# Reading a minibinder's interface, substitution by substitution

The starting design is a 64-residue minibinder with three helices, set against the anaerobic ribonucleoside-triphosphate reductase-activating protein from Eubacterium.

Target sequence: MNWAEIKTNDIANGEGVRTSLFVSGCRHHCKNCFNEITWDFSYGHLFTEETMEDIFKSVDHSWINGISLLGGEPFEPENQKVLVPFLVMFHERFPDKTVWCYTGFTLEQILGCTEEKSRAATDISKEMLSLIDILVDGPYVEDLHSITLKFRGSSNQRVIDIKKTIKEQKIVLYLE

Starting binder: GMSRKEKIEDIARLLVNNAQNDPKYVEVGDEDARELYQYLLVIFDKLNDEDLEEAHQIFEREFG

Modelled complex:
């Protein structure tokens, strides 16, 4: 997996102050995408153990709430394979910090519950989902953009509390 | 030196200015910037004085 950018002390991509990891690789190719350069899986830098340790150092402050995953598409099958072990180690080291994830897929697509099987529904996708606290799902739609939306770009997107959703076996929104 | 209130306001200003000056990945409009500023005042007012001083020193070095 490659990554396009790591933004420390980021306030724009999730609740609180976070380290945001912008992964490379995206097959959505959304119209008017803000991150078109990240469509290329080979763009940026290789994600290594050193990358992971730099992220861990960046979050090891009392004012940092956790990490955010975005950029290209974190749920591309290739990216899931790298992100799952990273998230396991993140939660082992920082059990009180949270993971936010932005995805152009819907939760239903990731779970394999749609009529047509999504590429996001892999043999590890449910494990990856279980390692995420808040999922911002759905494609960005420019015509549905509103300046008043918190933590999402367009009104079709949902801010989902994954732990509560799994526990209650129905979608529980973190923010409406 | 700076008061506690002045440190919190300086941190909020530095973080919002940095978010607005890096438009490649997230666009932060003026209304969003005002809301984030108020939110950050609340967030950083929850830190104890030692953590607030550490945060302020890091942000001044990185964004000042």
């Amino acid at each position: 997996m490659n990554w396009a950018e790591i933004k420390t002390n980021d306030i724009a991509n999730g609740e609180g102050v976070r380290t945001s990891l912008f992964v490379s690789g995206c097959r959505h190719h959304c119209k008017n995408c803000f991150n078109e350069i990240t469509w290329d899986f080979s763009y940026g830098h290789l994600f290594t153990e050193e990358t992971m340790e730099d992220i861990f150092k960046s979050v090891d402050h009392s004012w940092i709430n956790g990490i955010s995953l975005l950029g290209g598409e974190p749920f591309e099958p290739e990216n899931q394979k790298v992100l799952v072990p990273f998230l396991v180690m993140f939660h082992e080291r920082f059990p009180d910090k949270t993971v936010w994830c932005y995805t152009g897929f819907t939760l239903e697509q990731i779970l394999g519950c749609t009529e047509e099987k999504s590429r996001a529904a892999t043999d590890i996708s449910k494990e990856m989902l279980s390692l995420i606290d808040i999922l911002v799902d759905g494609p960005y739609v420019e015509d549905l953009h509103s300046i008043t939306l918190k933590f999402r770009g367009s009104s079709n997107q949902r801010v989902i509390d994954i732990k509560k959703t799994i526990k209650e076996q129905k979608i529980v929104l973190y923010l409406e | 030196g700076m008061s506690r209130k002045e440190k919190i306001e300086d941190i909020a200003r530095l973080l919002v200015n940095n978010a607005q000056n890096d438009p490649k990945y997230v666009e932060v409009g003026d209304e969003d910037a005002r809301e984030l500023y108020q939110y950050l005042l609340v967030i950083f007012d929850k830190l104890n004085d030692e953590d607030l001083e550490e945060a302020h020193q890091i942000f001044e070095r990185e964004f000042g």

The binder's first two helices gather around target Ile11, its third lies along target Asn9 and Trp63, and its first loop reaches toward target Lys7 and Phe22. Residues belong to the binder unless marked as the target's. Every structure and effect on binding here is computed, not measured.

## 1. Tyr25Gly

Is Tyr25Gly predicted to harm or help the complex?

Result: It helps greatly and enters the parent sequence, our best design so far. The loop gives up tyrosine's contacts with target Phe22 and Asn35, but the backbones of Lys24 and Val26 now hydrogen-bond to target Asn13. Removing the ring probably lets the loop settle closer.

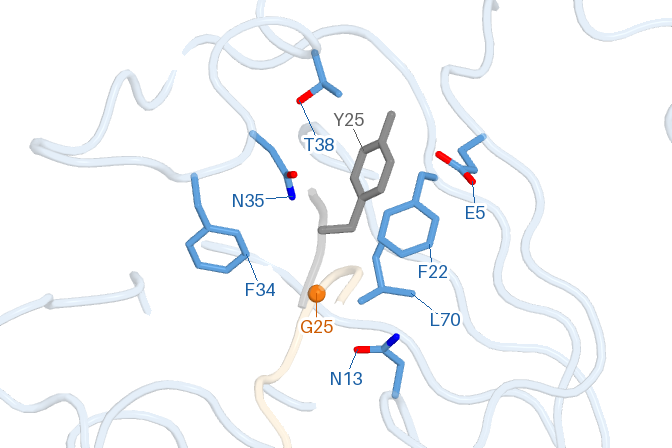
Tyr25Gly near target Asn13, Phe22 and Asn35, with the old side chain gray, the new residue orange and target residues blue. The close-ups each come from a single predicted structure, whose polar contacts are dashed; the text counts only contacts that most of the models share.

## 2. Gly29Asn

Would Gly29Asn tighten or loosen the modelled grip?

Result: Loosen it sharply. Either residue only grazes target Ile147, yet Lys24, in the same loop, leaves target Glu5 and Lys7. The loop's shape may depend on glycine's backbone freedom.

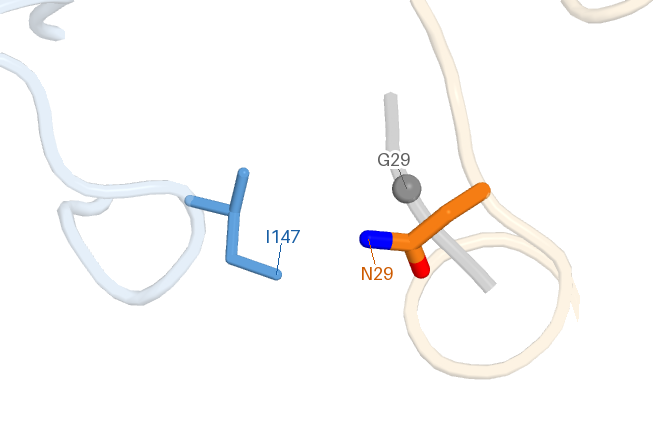
Gly29Asn beside target Ile147.

## 3. Val16Phe/Asn18Gly

Is the Val16Phe/Asn18Gly mutant expected to bind better or worse than the parent sequence?

Result: Worse. In helix 1, phenylalanine merely brushes target Ile11, as valine does, while glycine drops a faint contact with target Lys7. Glycine may also weaken the helix, but either substitution could be responsible.

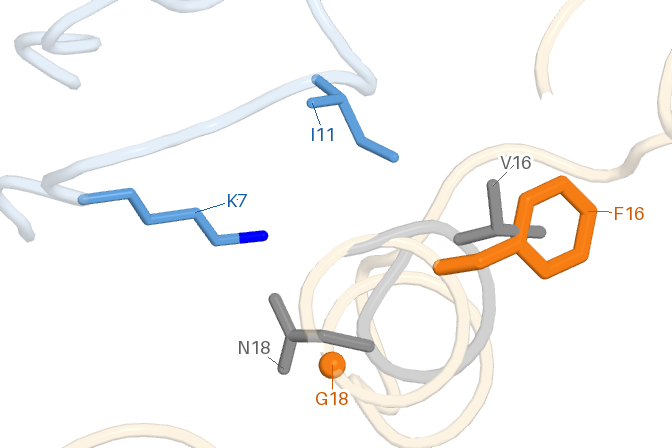
Val16Phe/Asn18Gly with target Lys7 and Ile11.

## 4. Gly25Asn

Suppose your budget covers only mutants predicted to improve binding. Does Gly25Asn qualify?

Result: No, predicted binding falls. Asparagine adds a hydrogen bond to target Lys7, but Lys24 loses its backbone bond to target Asn13. Like tyrosine, it seems to obstruct the fit that glycine allows.

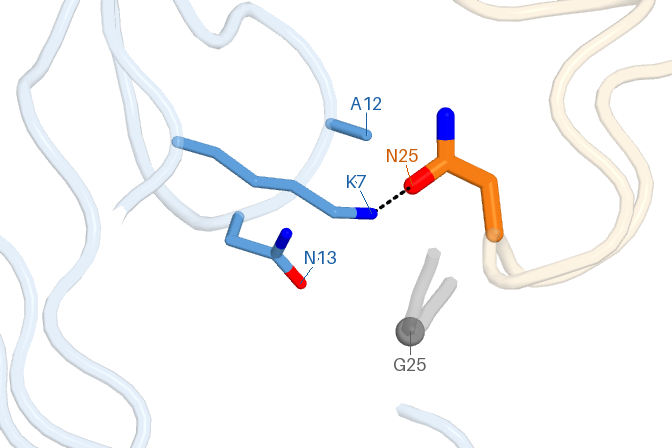
Gly25Asn near target Lys7, Ala12 and Asn13, with the old binder laid onto the new pose.

## 5. Tyr39Leu/Asp51Ser

Is Tyr39Leu/Asp51Ser harmful or helpful to the modelled complex?

Result: Very harmful. In the parent sequence, Tyr39 in helix 2 rests on target Gly16, and Asp51 in helix 3 hydrogen-bonds to target Ser62. The mutant cannot be placed reliably, so it offers no contacts to explain the loss.

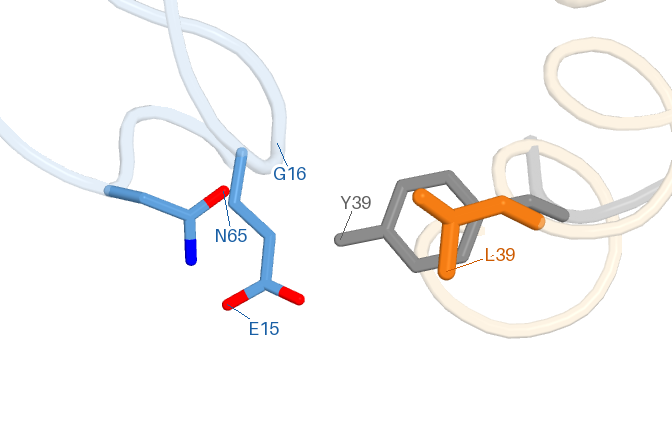
Tyr39Leu with target Glu15, Gly16 and Asn65.

## 6. Asp22Glu/Phe44Ile

Would Asp22Glu/Phe44Ile tighten or loosen the predicted hold?

Result: Loosen it greatly. Loop residue 22 loses its backbone hydrogen bond to target Lys7. In helix 2, isoleucine loses phenylalanine's contact with target Val17 and Trp63, perhaps for lack of reach. Either loss could matter.

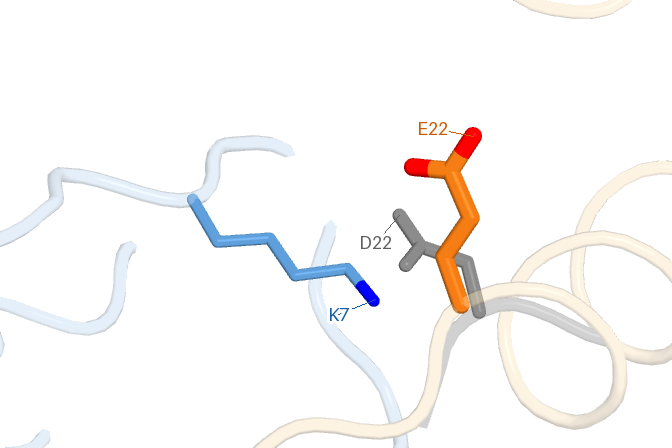
Asp22Glu beside target Lys7.

## 7. Phe59Ile

Should we expect Phe59Ile to bind better or worse?

Result: Far better in the prediction, so it joins the parent sequence. This helix 3 position keeps target Asn9 and releases target Trp63. Meanwhile Leu15 meets target Asn9, Asn18 hydrogen-bonds to target Lys7, and Glu62 settles against target Thr8. A smaller hydrophobic side chain may let both helices seat more closely.

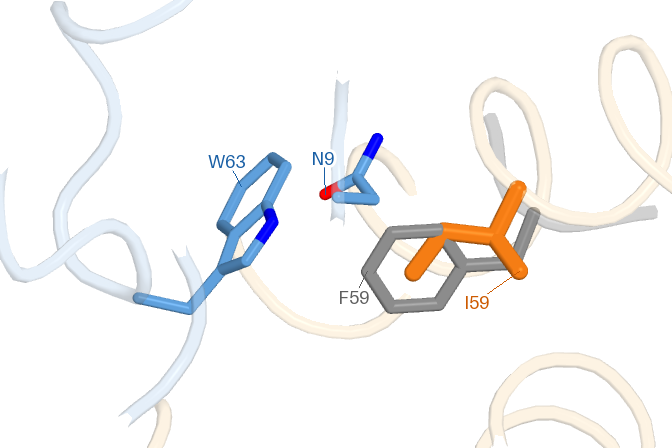
Phe59Ile with target Asn9 and Trp63.

## 8. Asn18Trp/Ala55Leu

If only predicted gains earn a place, does Asn18Trp/Ala55Leu qualify?

Result: No, computed binding drops steeply. Tryptophan leans on target Lys7 without asparagine's hydrogen bond, and leucine touches target Trp63 as alanine already does. The first loop loses backbone bonds, suggesting that added bulk displaces the binder.

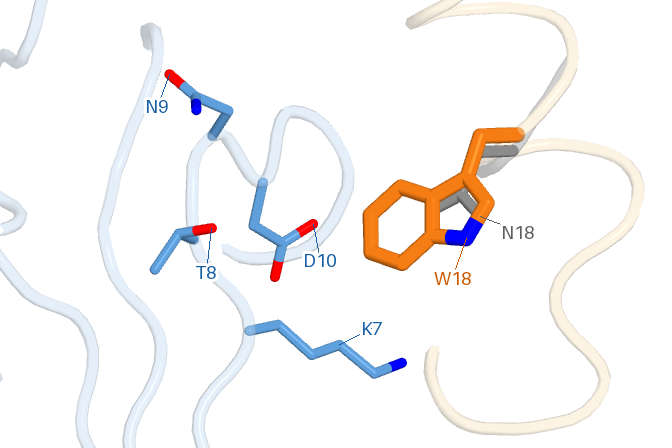
Asn18Trp near target Lys7, Thr8 and Asn9.

## 9. Val26Ile

Does Val26Ile harm or help the predicted complex?

Result: It harms it. Valine nestles against target Tyr102, Phe151 and Arg152, with its backbone bonded to target Asn13. Isoleucine only skims target Arg152 and Gly153, so this niche appears too tight for an extra carbon.

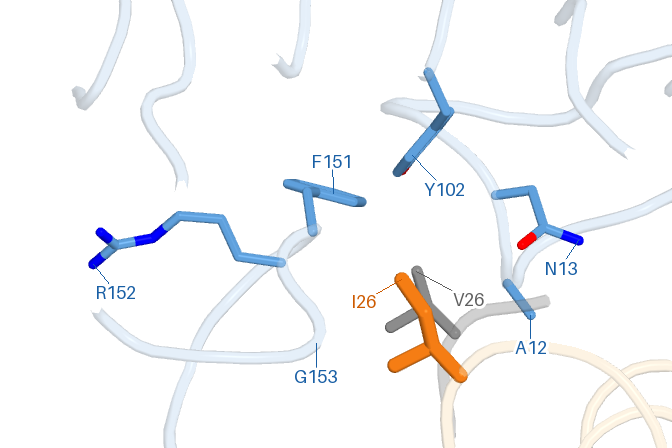
Val26Ile among target Asn13, Tyr102, Phe151 and Arg152.

## 10. Ala55Gln/Ile58Phe

Would Ala55Gln/Ile58Phe tighten or loosen the computed grip?

Result: Loosen it severely. Both helix 3 positions still touch target Trp63, but packing is lost between Leu15 and target Asn9, and between Glu62 and target Thr8. The larger side chains may prop the helix away.

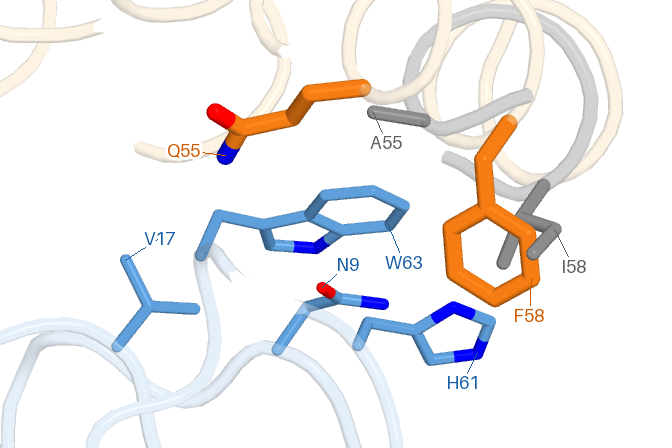
Ala55Gln/Ile58Phe near target Asn9, His61 and Trp63.

## 11. Val16Phe/Val28Met

Is Val16Phe/Val28Met predicted to bind better or worse than the parent sequence?

Result: Far worse. Phenylalanine again gains nothing at target Ile11. In the loop, methionine abandons valine's seat on target Ala12 and scarcely reaches target Ile147. A long side chain may fit poorly there, though neither substitution is tested alone.

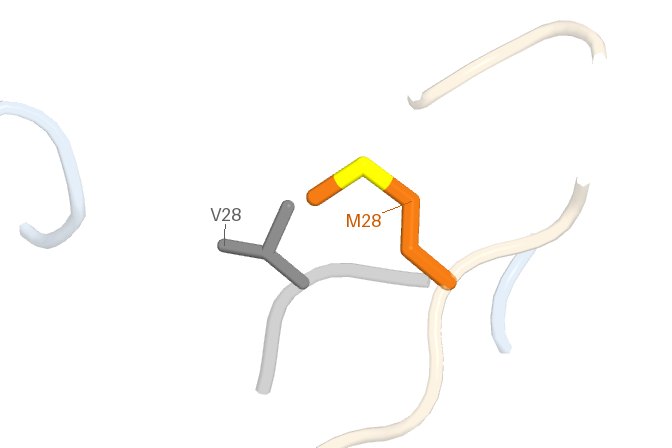
Val28Met, with the old binder laid onto the new pose and no target residue close enough to draw.

## 12. Asp32Val/Glu62Gln

On a budget reserved for improvements, does Asp32Val/Glu62Gln qualify?

Result: Yes, predicted binding rises, and both substitutions enter the parent sequence. In helix 2, valine lies against target Thr148 and Lys150, which aspartate hardly touches. In helix 3, glutamine keeps the hydrogen bonds to target Thr8 and Asn9 and adds one to target Thr8's backbone, plausibly because its amide can donate. Either change may supply the gain.

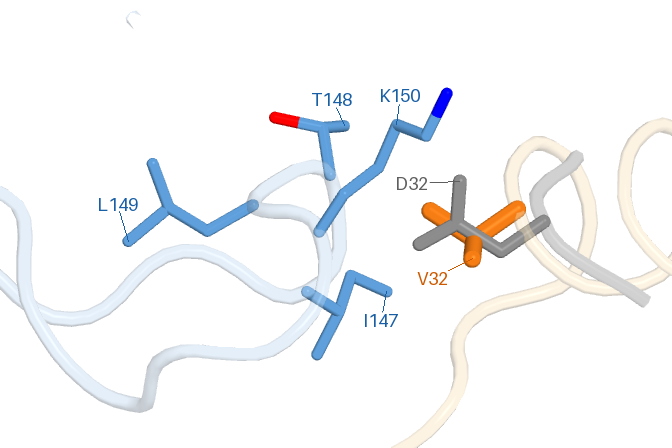
Asp32Val near target Thr148 and Lys150.

## 13. Val32His

Is Val32His harmful or helpful in the prediction?

Result: Roughly neutral, so valine stays. Histidine keeps target Lys150 and trades target Thr148 for target Phe151, apparently an even exchange at a tolerant site.

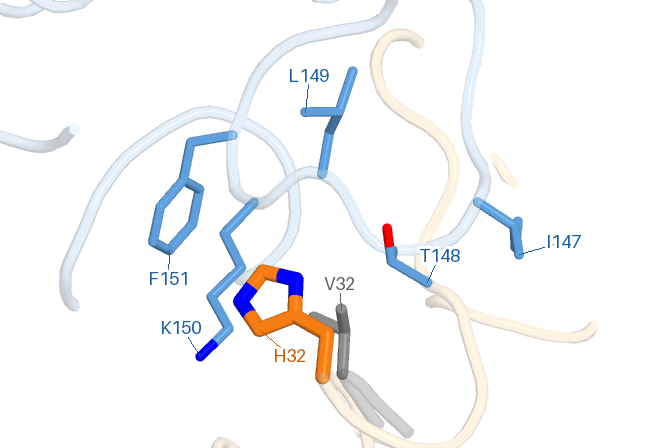
Val32His with target Thr148, Lys150 and Phe151.

## 14. Leu36Ile/Ile43Asp

Would Leu36Ile/Ile43Asp tighten or loosen the modelled hold?

Result: Probably neither, and the parent sequence stands. In helix 2, isoleucine preserves leucine's hydrophobic contacts with target Ile11 and Phe151. Position 43 loses only a glancing touch on target Val17, which may explain why a charge is tolerated.

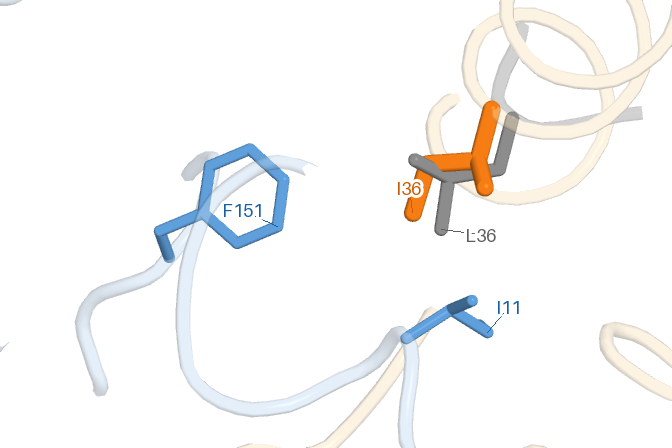
Leu36Ile with target Ile11 and Phe151.

## 15. Leu47Phe

Would you expect Leu47Phe to bind better or worse?

Result: About the same in the prediction, so leucine stays. Both side chains reach from the second loop to target Ser62 and Trp63, and the ring seems to add little.

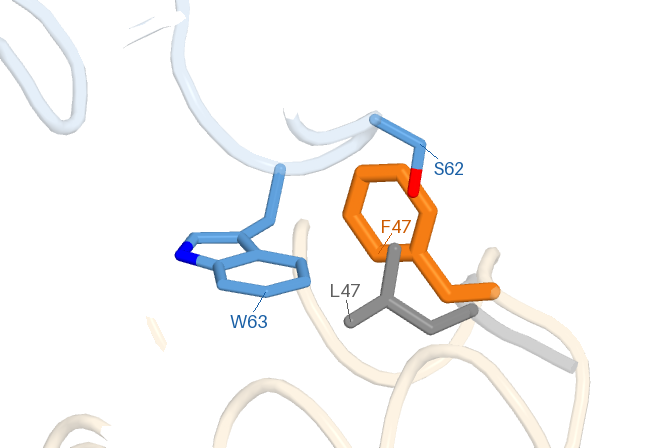
Leu47Phe beside target Ser62 and Trp63.

## 16. Glu54Ile/Ile59Gln

You can afford only mutants that improve on the parent sequence. Does Glu54Ile/Ile59Gln qualify?

Result: No, predicted binding falls sharply. Position 54 still touches target Trp63, and glutamine even adds a hydrogen bond to target Asn9, though Leu47 leaves target Ser62. These contacts explain little; burying a polar group at 59 may be costly.

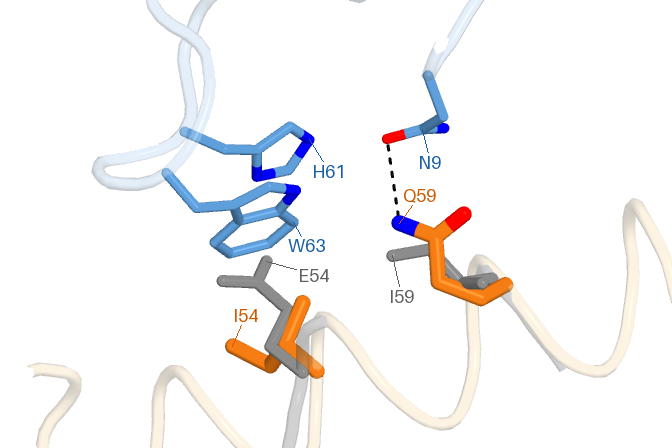
Glu54Ile/Ile59Gln near target Asn9, His61 and Trp63.

## 17. Gly29Ile

Is Gly29Ile harmful or helpful to the computed complex?

Result: Very harmful. In the current parent sequence, glycine's backbone hydrogen-bonds to the backbone of target Ile147. Isoleucine replaces that bond with packing, and Lys24 leaves target Glu5. As with asparagine, a side chain here probably distorts the loop.

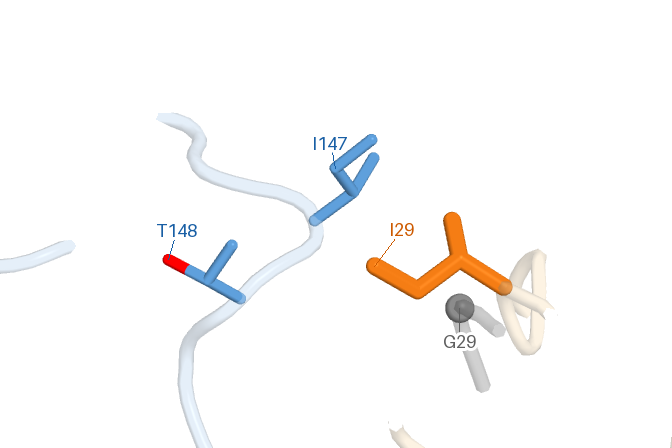
Gly29Ile beside target Ile147 and Thr148.

## 18. Val26Lys/Glu54Ile

Would Val26Lys/Glu54Ile tighten or loosen the predicted grip?

Result: Loosen it. Lysine hydrogen-bonds to the backbone of target Leu149 but gives up valine's contacts with target Asn13, Tyr102 and Phe151. Position 54 stays on target Trp63. This fits a valine-sized niche, although Glu54Ile may contribute.

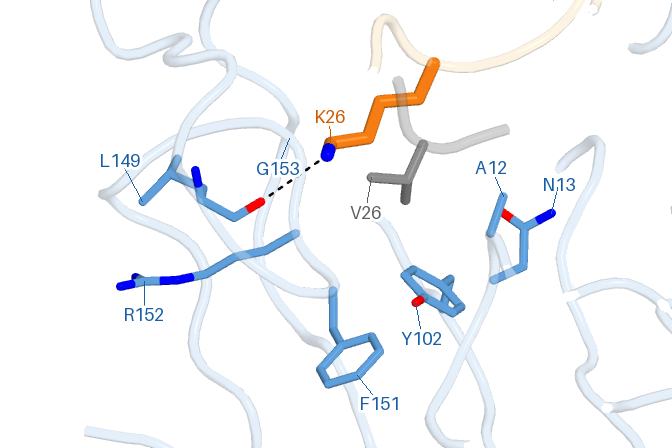
Val26Lys among target Asn13, Tyr102, Leu149 and Arg152.

## 19. Asp51Asn

Is Asp51Asn predicted to bind better or worse?

Result: About the same, so aspartate stays. Both residues hydrogen-bond to target Ser62, suggesting that the charge is dispensable.

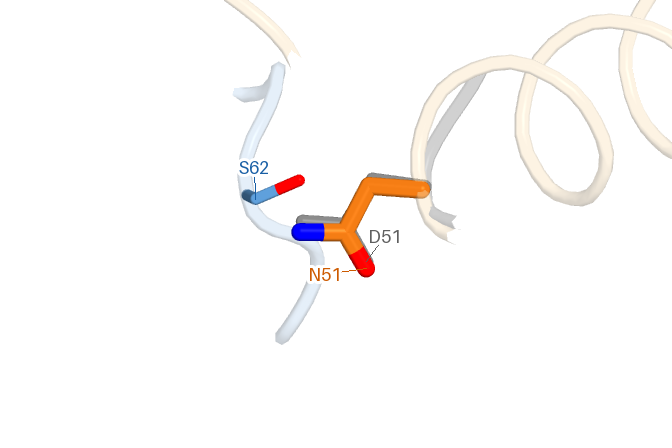
Asp51Asn beside target Ser62.

## What this target wants

The best design is Tyr25Gly/Asp32Val/Phe59Ile/Glu62Gln. Its interface is confidently modelled, and it is predicted to bind far better than the start.

Final binder: GMSRKEKIEDIARLLVNNAQNDPKGVEVGDEVARELYQYLLVIFDKLNDEDLEEAHQIIERQFG

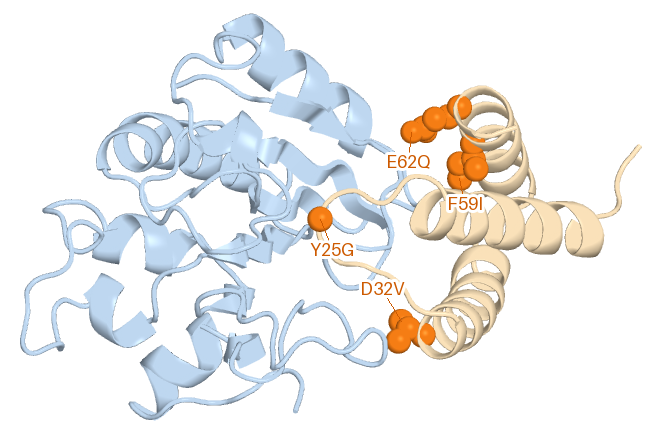
The final complex, with the target pale blue, the binder pale orange and side chains that differ from the start as orange spheres.

The predictions favor a compact first loop that hydrogen-bonds through its backbone to target Lys7, Asn13 and Ile147, with glycine at 25 and 29 and valine at 26 and probably 28. A salt bridge from Asp22 to target Lys7 recurs in poorer mutants and may signal a displaced loop.

On the helices, they favor hydrophobic Leu15, Ala19, Leu36 and Leu40 around target Ile11, and Phe44, Ala55 and Ile58 around target Trp63. Isoleucine suits 59 better than phenylalanine. An uncharged residue at 32, glutamine at 62, tyrosine at 39 and a hydrogen-bonding side chain at 51 also look useful, though that evidence rests largely on paired substitutions.

Above all, the predictions argue against crowding. Avoid larger side chains at 25, 26 and 29, and be wary of bulk at 18, 55 and 58 or polarity at 59, even when the substitution offers a new contact.